# Side-chain changes in a nanobody designed against a NADAR protein

The target was a bacterial NADAR domain-containing protein.

Target sequence: MNEMPGTLDEVIRLAGAGRPMKYVFFWGHRPQRDGSIGTGCLSQWWPSVFTVDGVRFASAEHYMMWRKALLFGDEESAGRIVAASHPRQAKMLGRRVRGFDEQTLVDHRWSIVVDASVAKFGQRPELRDFLLGTSKRILVEASPTDRIWGIGLSATDDRVHDPAQWRGLNLLGFALMEARTQLT

Starting nanobody, numbered sequentially along its chain: QVQLVESGGGSVQAGGSLRLSCAASGNTSSIMTMGWFRQGPGKEREGVASISIRFDIIYYTDSVKGRFTISQDNAKNTIYLQMNSLKPEDTAMYFCAGGDKRKAGLLSPEDADYWGRGTQVTVSS

Co-folded model of the target and the binder:
Amino acid sequence: MNEMPGTLDEVIRLAGAGRPMKYVFFWGHRPQRDGSIGTGCLSQWWPSVFTVDGVRFASAEHYMMWRKALLFGDEESAGRIVAASHPRQAKMLGRRVRGFDEQTLVDHRWSIVVDASVAKFGQRPELRDFLLGTSKRILVEASPTDRIWGIGLSATDDRVHDPAQWRGLNLLGFALMEARTQLT
Amino acid sequence: QVQLVESGGGSVQAGGSLRLSCAASGNTSSIMTMGWFRQGPGKEREGVASISIRFDIIYYTDSVKGRFTISQDNAKNTIYLQMNSLKPEDTAMYFCAGGDKRKAGLLSPEDADYWGRGTQVTVSS
């Protein structure tokens, strides 16, 4: 009864069992014209100052790349990432992290994004209100190209309302939903 | 082996300010939330403010919003309660508490695994 899907397989199972599913599709970090908070705030690149364990980050992307650097013991990269002025720079520095092992990152990446999201959305009342206001909807990154964090489909694609046809894992959507649950 | 020690209580005139401190020592790594409770004469103990240690997520009871501020110093394992615009109804024994579980909202007495001995705050009219 209180089951909220946390994986693609679970969403497919629930949808296939006839459960009505409502979605929020998001992609990009574009602000609303009137200055209000919209789905752009769900992007890892949304400007959002937050702290975790006493360390300050300018965006969820900064946190993700910092945790990647620490995961592989690259403290020099971690320092440069925190100091980066833009999430683009943080991402570029994260690509250069030394000692990288793909399976290790795969094992930790979801929980890293959950932690970032809890801090980001929990520390800013306007962001917390937006995330909690999505209620029980399935959050879906409708990225036409990202098949890990998104679904590999644009929001305008006819297939987006059928999870069995998604072409990506939607890990960001599910991490945001987990953060929503921890903040409820 | 977790010990919580409060300090900073005392007497003050209405409208005044006090700052409480609570230092945690011992095996503090399991603490996920810390907070302040108070118990006034003839009243039940009530939650006042809570802070998530890792994520700095803060909650207040309605009667103190805008007047009290909870904060922390992670390096010192210490939380603070800055109490401004104090009223006689704020008179109470104030207790520091900590819990190993993270939950949304104020730390509840049921989820508080550790308690300090308390520090008295008296606000005279």
């Amino acid at each position: 009864m209180n089951e909220m899907p946390g994986t693609l397989d679970e969403v497919i199972r629930l949808a296939g069992a006839g459960r009505p599913m409502k979605y929020v599709f998001f992609w990009g970090h574009r602000p609303q014209r009137d200055g209000s908070i919209g789905t752009g705030c769900l992007s890892q690149w949304w400007p959002s100052v937050f702290t975790v364990d006493g360390v300050r980050f300018a965006s969820a992307e900064h946190y993700m790349m910092w945790r990647k650097a620490l995961l592989f013991g690259d403290e020099e990269s971690a320092g440069r990432i925190v100091a980066a002025s833009h999430p683009r720079q943080a991402k570029m520095l994260g690509r250069r992290v030394r000692g990288f092992d793909e399976q290790t990152l795969v094992d930790h990446r979801w929980s890293i994004v959950v932690d970032a999201s809890v801090a980001k959305f929990g520390q800013r009342p306007e962001l917390r209100d937006f995330l909690l206001g999505t209620s029980k909807r399935i959050l879906v990154e409708a990225s036409p190209t990202d098949r890990i964090w998104g679904i590999g489909l644009s929001a305008t694609d006819d297939r987006v309302h059928d999870p069995a046809q998604w072409r990506g894992l939607n890990l960001l959507g599910f991490a945001l939903m987990e953060a929503r649950t921890q903040l409820t | 082996q977790v010990q919580l020690v409060e300090s900073g209580g005392g007497s003050v005139q209405a409208g005044g300010s006090l700052r409480l401190s609570c230092a945690a020592s011992g095996n503090t790594s399991s603490i996920m939330t810390m907070g302040w409770f108070r118990q006034g004469p003839g009243k039940e103990r009530e939650g006042v403010a809570s802070i998530s240690i890792r994520f700095d997520i803060i909650y207040y009871t309605d009667s103190v919003k805008g007047r009290f501020t909870i904060s922390q110093d992670n390096a010192k394992n210490t939380i603070y309660l800055q109490m401004n615009s104090l009223k006689p109804e704020d008179t109470a024994m104030y207790f520091c508490a900590g819990g190993d579980k993270r939950k949304a909202g104020l730390l509840s007495p049921e989820d508080a695994d550790y308690w300090g001995r308390g520090t008295q705050v008296t606000v005279s009219s």

Every structure and outcome here was computed rather than measured, with each effect judged by comparing predicted interfaces.

## Step 1: Asp56→Leu

Asp56, in the binder's CDR2 loop, formed a hydrogen bond with target Thr51. With leucine in its place, the design scored below the starting sequence, which remained the parent sequence. Leu56 could not be placed reliably, but its side chain cannot form hydrogen bonds, and the site may prefer a polar group.

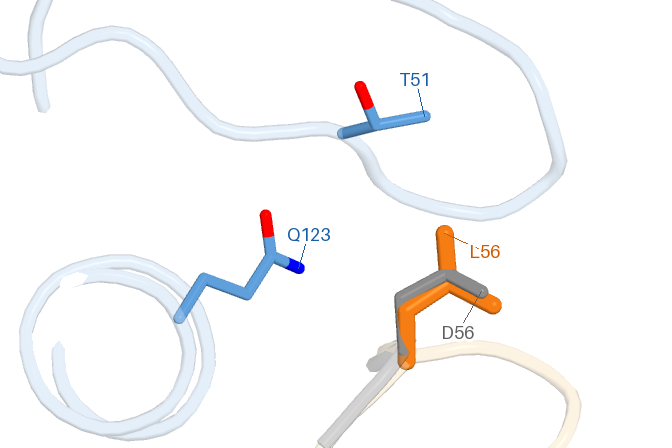
Asp56→Leu near target Thr51 and Gln123, with the old side chain in gray, the new one in orange and target residues in blue. These views use one predicted model apiece and draw its polar contacts as dashes; a bond that most other predictions lack is treated as absent in the text.

## Step 2: Ile57→Leu

The binder's Ile57, also in CDR2, rested against target Gly122. Changing it to leucine raised predicted affinity, and the variant became the parent sequence.

Leu57 still lay against Gly122. Elsewhere, binder Ala104 gained a backbone-to-backbone hydrogen bond with target Gln182, while binder Asp56 lost its bond to Thr51, suggesting that this bond was dispensable. Glycine leaves a shallow patch on a helix, and leucine, which branches farther from the backbone than isoleucine, may have settled there more easily.

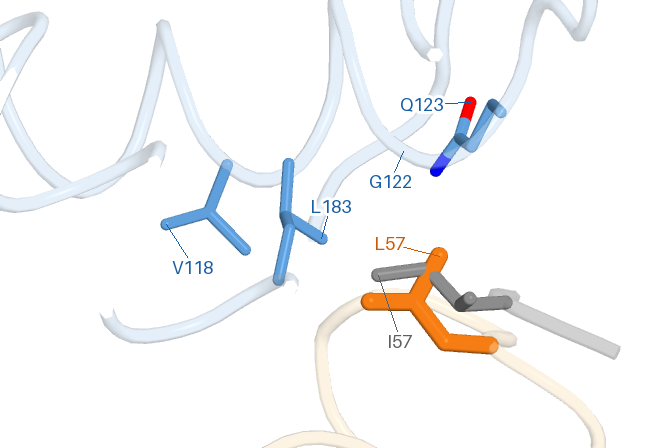
Ile57→Leu with target Val118, Gly122, Gln123 and Leu183.

## Step 3: Ala104→His

In CDR3, binder Ala104 touched target Leu183 in addition to its backbone bond with Gln182. Histidine came out ahead in the prediction and was carried forward.

His104 kept the backbone bond and packed against target Val118 and Gln182. Binder Leu57 also reached target Gln123, and binder Arg102 gained a salt bridge to Asp115 and packing against Gln182. The ring probably filled space that alanine left open, helping both loops to seat.

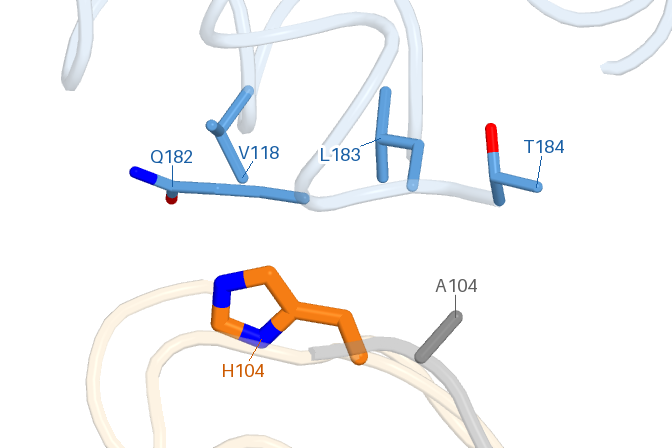
Ala104→His among target Val118, Gln182, Leu183 and Thr184.

## Step 4: Phe55→Trp

Phe55 of CDR2 nestled among target Val52, Asp115, Val118 and Ala119, with its backbone hydrogen-bonded to Gln123. Predicted affinity fell steeply with tryptophan, and the change was dropped. The model gave no dependable placement for Trp55; its double ring was plausibly too large for this space between strand and helix.

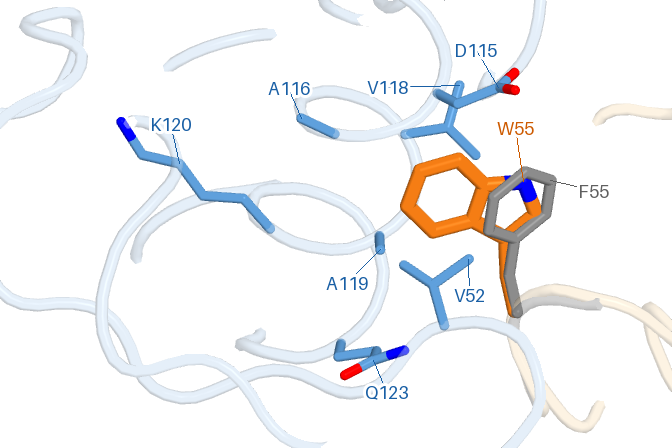
Phe55→Trp overlaid on the parent's pose, with target Val52, Asp115, Val118 and Ala119.

## Step 5: Arg54→Tyr

Arg54 of CDR2 formed salt bridges with target Asp53 and Asp115, despite the nearby positive charge of target Arg67. It also packed against Asp53 and shared a backbone hydrogen bond with it. The tyrosine variant scored far below the parent sequence and was set aside. Its contacts were uncertain, but a neutral ring would presumably be a poor substitute for a cation between two carboxylates.

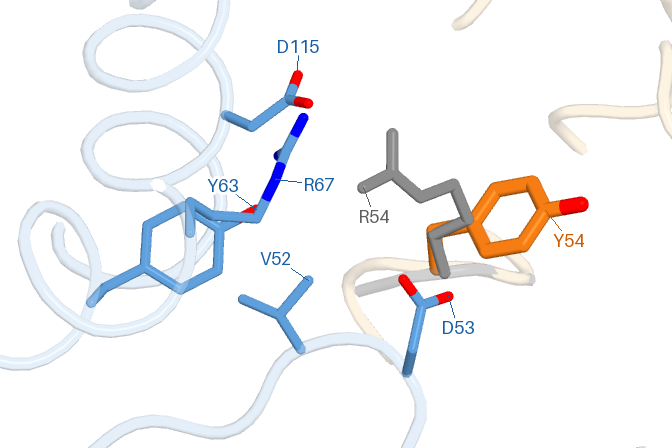
Arg54→Tyr superimposed on the parent's pose, near target Asp53, Arg67 and Asp115.

## Step 6: Leu57→Lys

Binder Leu57 lay against target Gly122 and Gln123. Lysine there was computed to be strongly unfavorable, so leucine stayed. No trustworthy arrangement emerged for Lys57. A flexible, charged chain likely suited this shallow, uncharged patch less well than a compact hydrocarbon did.

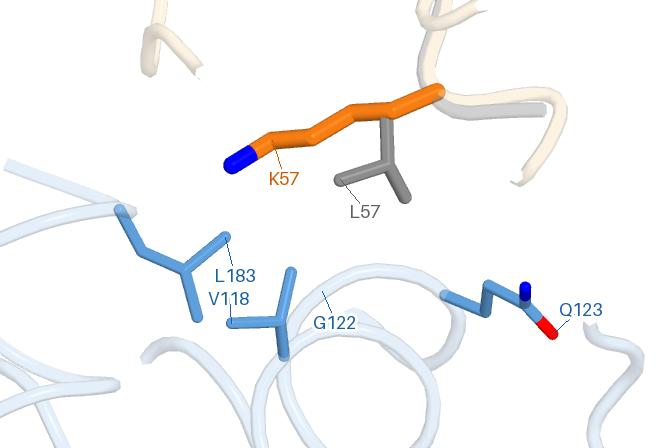
Leu57→Lys laid over the parent's pose, beside target Gly122 and Gln123.

## Step 7: Arg102→Tyr

In CDR3, Arg102 paired with target Asp115 and leaned on Gln182. Tyrosine came out far behind in the prediction and was not kept. Its position was unresolved, though losing the charge that complemented Asp115 is a reasonable explanation.

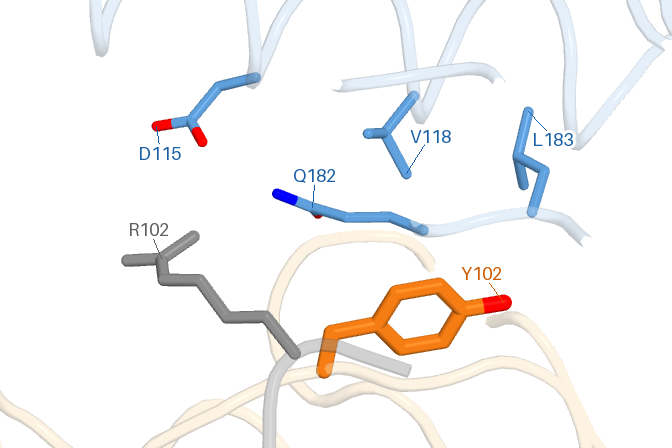
Arg102→Tyr with target Asp115, Val118, Gln182 and Leu183.

## Step 8: Leu57→Phe

This change put an aromatic ring where binder Leu57 met target Gly122 and Gln123. Predicted affinity fell sharply, leaving the parent sequence as it was. Phe57 had no reliable placement. Since isoleucine, lysine and phenylalanine all trailed leucine, shape seemed to matter here as well as hydrophobicity.

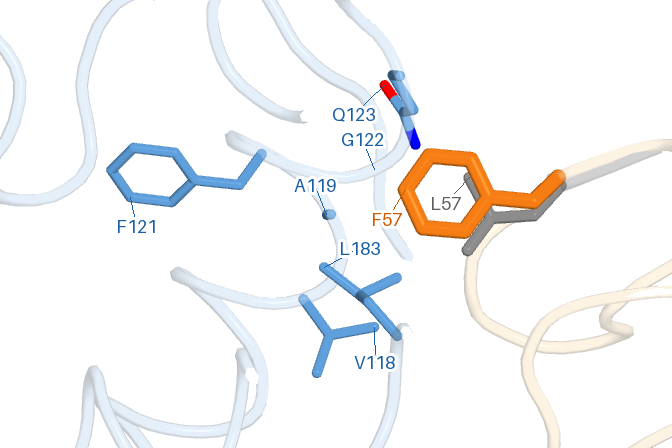
Leu57→Phe overlaid on the parent's pose, with target Val118, Gly122, Gln123 and Leu183.

## Step 9: Gly105→Tyr

Gly105 of CDR3 had no consistent contact with the target. The tyrosine variant scored above the parent sequence and replaced it.

Tyr105 packed against target Leu183, near the end of the target chain. The ring probably extended the interface by covering nonpolar surface that glycine could not reach, and replacing glycine may also have made the loop less flexible.

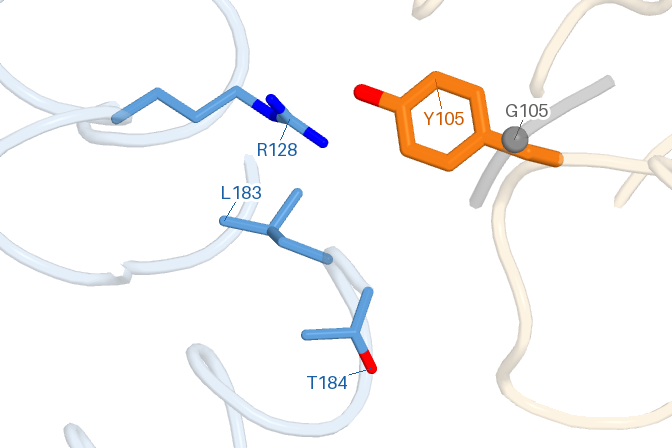
Gly105→Tyr near target Arg128, Leu183 and Thr184.

## Step 10: Arg102→Gln

Binder Arg102 now hydrogen-bonded to target Gln182, besides packing against it and pairing with Asp115. Glutamine was computed to be highly unfavorable and was discarded.

Gln102 still touched Gln182, but the salt bridge and hydrogen bond were gone. A shorter, neutral side chain apparently could not stand in for arginine, even though it was polar.

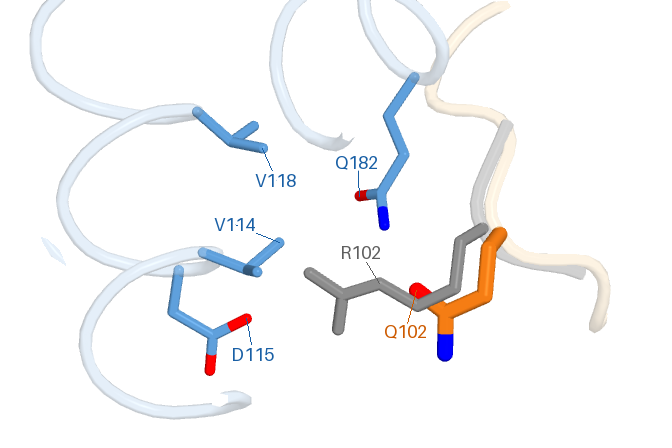
Arg102→Gln with target Val114, Asp115, Val118 and Gln182.

## Step 11: Phe55→Tyr

Tyrosine added a hydroxyl to the binder ring lodged among target Val52, Asp115, Val118 and Ala119. The variant scored far below the parent sequence, so phenylalanine remained. Tyr55 could not be located with confidence. Its hydroxyl may have crowded the site or been buried without a hydrogen-bond partner.

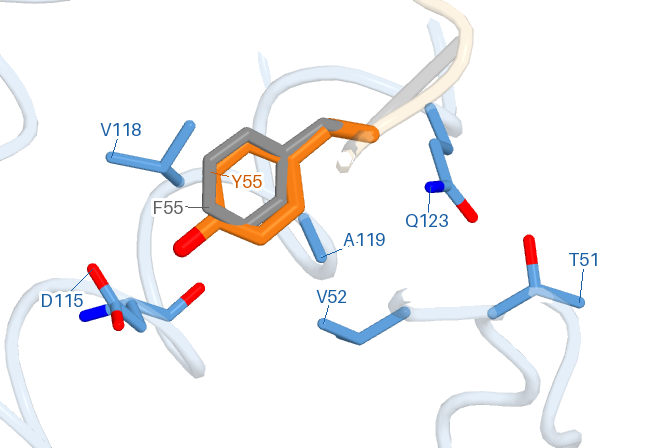
Phe55→Tyr superimposed on the parent's pose, among target Val52, Asp115, Val118 and Ala119.

## Step 12: Arg102→Gly

Glycine removed the binder side chain that linked target Asp115 and Gln182. A large fall in predicted affinity followed, and arginine was retained. Gly102 made no lasting contact, and the binder shifted on the target. Together with the tyrosine and glutamine results, this suggested that arginine's charge and reach helped hold CDR3 in place.

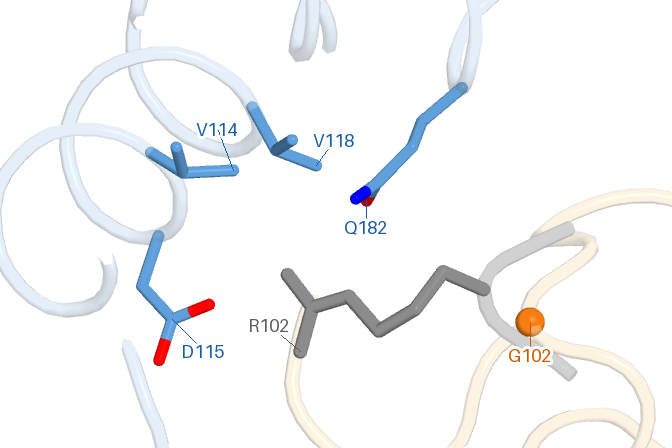
Arg102→Gly beside target Val114, Asp115, Val118 and Gln182.

## Step 13: Phe55→Asn

A small amide replaced the binder ring that contacted target Val52, Asp115, Val118 and Ala119. This variant finished far behind in the prediction and was dropped. The contacts of Asn55 were unclear, but it likely left the mostly nonpolar site underfilled. The results for tryptophan, tyrosine and asparagine pointed to a site selective for both size and polarity.

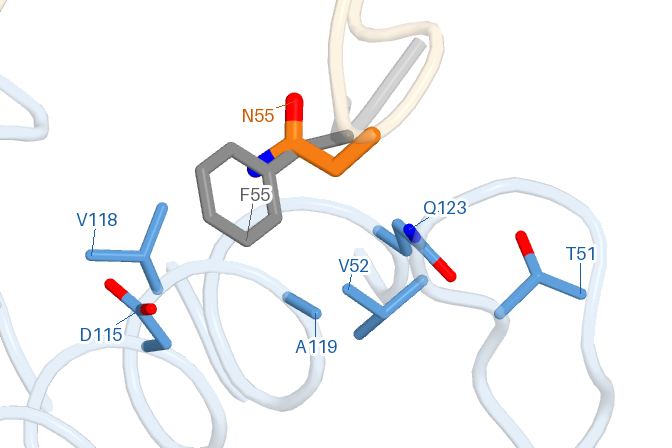
Phe55→Asn laid over the parent's pose, with target Val52, Asp115, Val118 and Ala119.

## Step 14: Tyr105→Ile

Binder Tyr105 rested on target Leu183. Exchanging it for isoleucine was computed to be very unfavorable, and tyrosine stayed. Ile105 touched target Thr184 instead. Like glycine, the short, branched side chain may have lacked the reach to cover Leu183, although this shift in contacts alone hardly explained so large a loss.

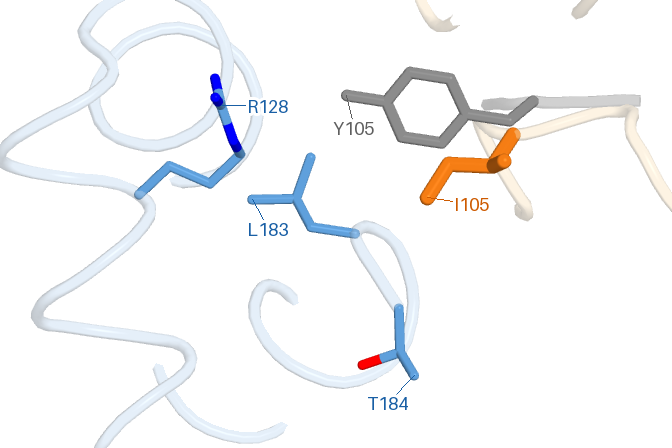
Tyr105→Ile near target Arg128, Leu183 and Thr184.

## Step 15: Arg54→Ser

Serine replaced the binder arginine that bridged target Asp53 and Asp115 close to Arg67. Predicted affinity fell a long way, and the parent sequence stood. Ser54 had no well-defined placement. With both a large and a small neutral residue faring poorly, the salt bridges appeared to outweigh any repulsion from Arg67.

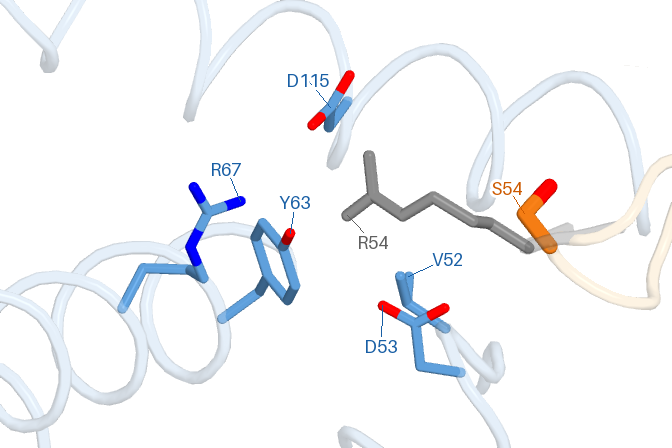
Arg54→Ser overlaid on the parent's pose, near target Asp53, Arg67 and Asp115.

## The resulting design

The best design combined Ile57→Leu, Ala104→His and Gly105→Tyr. It scored far above the starting nanobody, and its interface was predicted with confidence.

Final sequence: QVQLVESGGGSVQAGGSLRLSCAASGNTSSIMTMGWFRQGPGKEREGVASISIRFDLIYYTDSVKGRFTISQDNAKNTIYLQMNSLKPEDTAMYFCAGGDKRKHYLLSPEDADYWGRGTQVTVSS

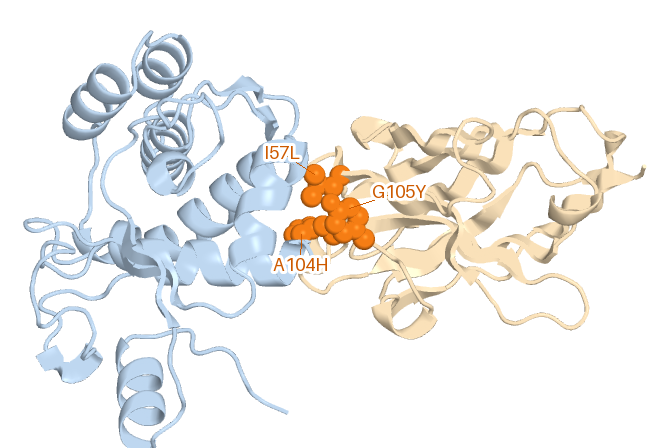
The final complex, with the target in pale blue, the binder in pale orange and the side chains of binder Leu57, His104 and Tyr105 as orange spheres.

## What this target wants from a binder

In CDR2, the predictions favored a long, positive side chain at position 54, where arginine paired with target Asp53 and Asp115. They favored phenylalanine's plain ring at 55, against target Val52, Asp115, Val118 and Ala119, and leucine's compact hydrocarbon at 57, over target Gly122 and Gln123.

In CDR3, they favored another arginine at 102, reaching target Asp115 and Gln182. Rings were preferred where the starting residues were small: histidine at 104 against target Val118 and Gln182, and tyrosine at 105 against target Leu183.

The predictions argued against neutral replacements for either arginine, larger or more polar residues at 55, lysine or phenylalanine at 57, and isoleucine at 105. Leucine at 56 was also disfavored, though less strongly. The modelled gains came from refining one hydrophobic contact and adding packing in CDR3, while leaving both arginines and Phe55 in place.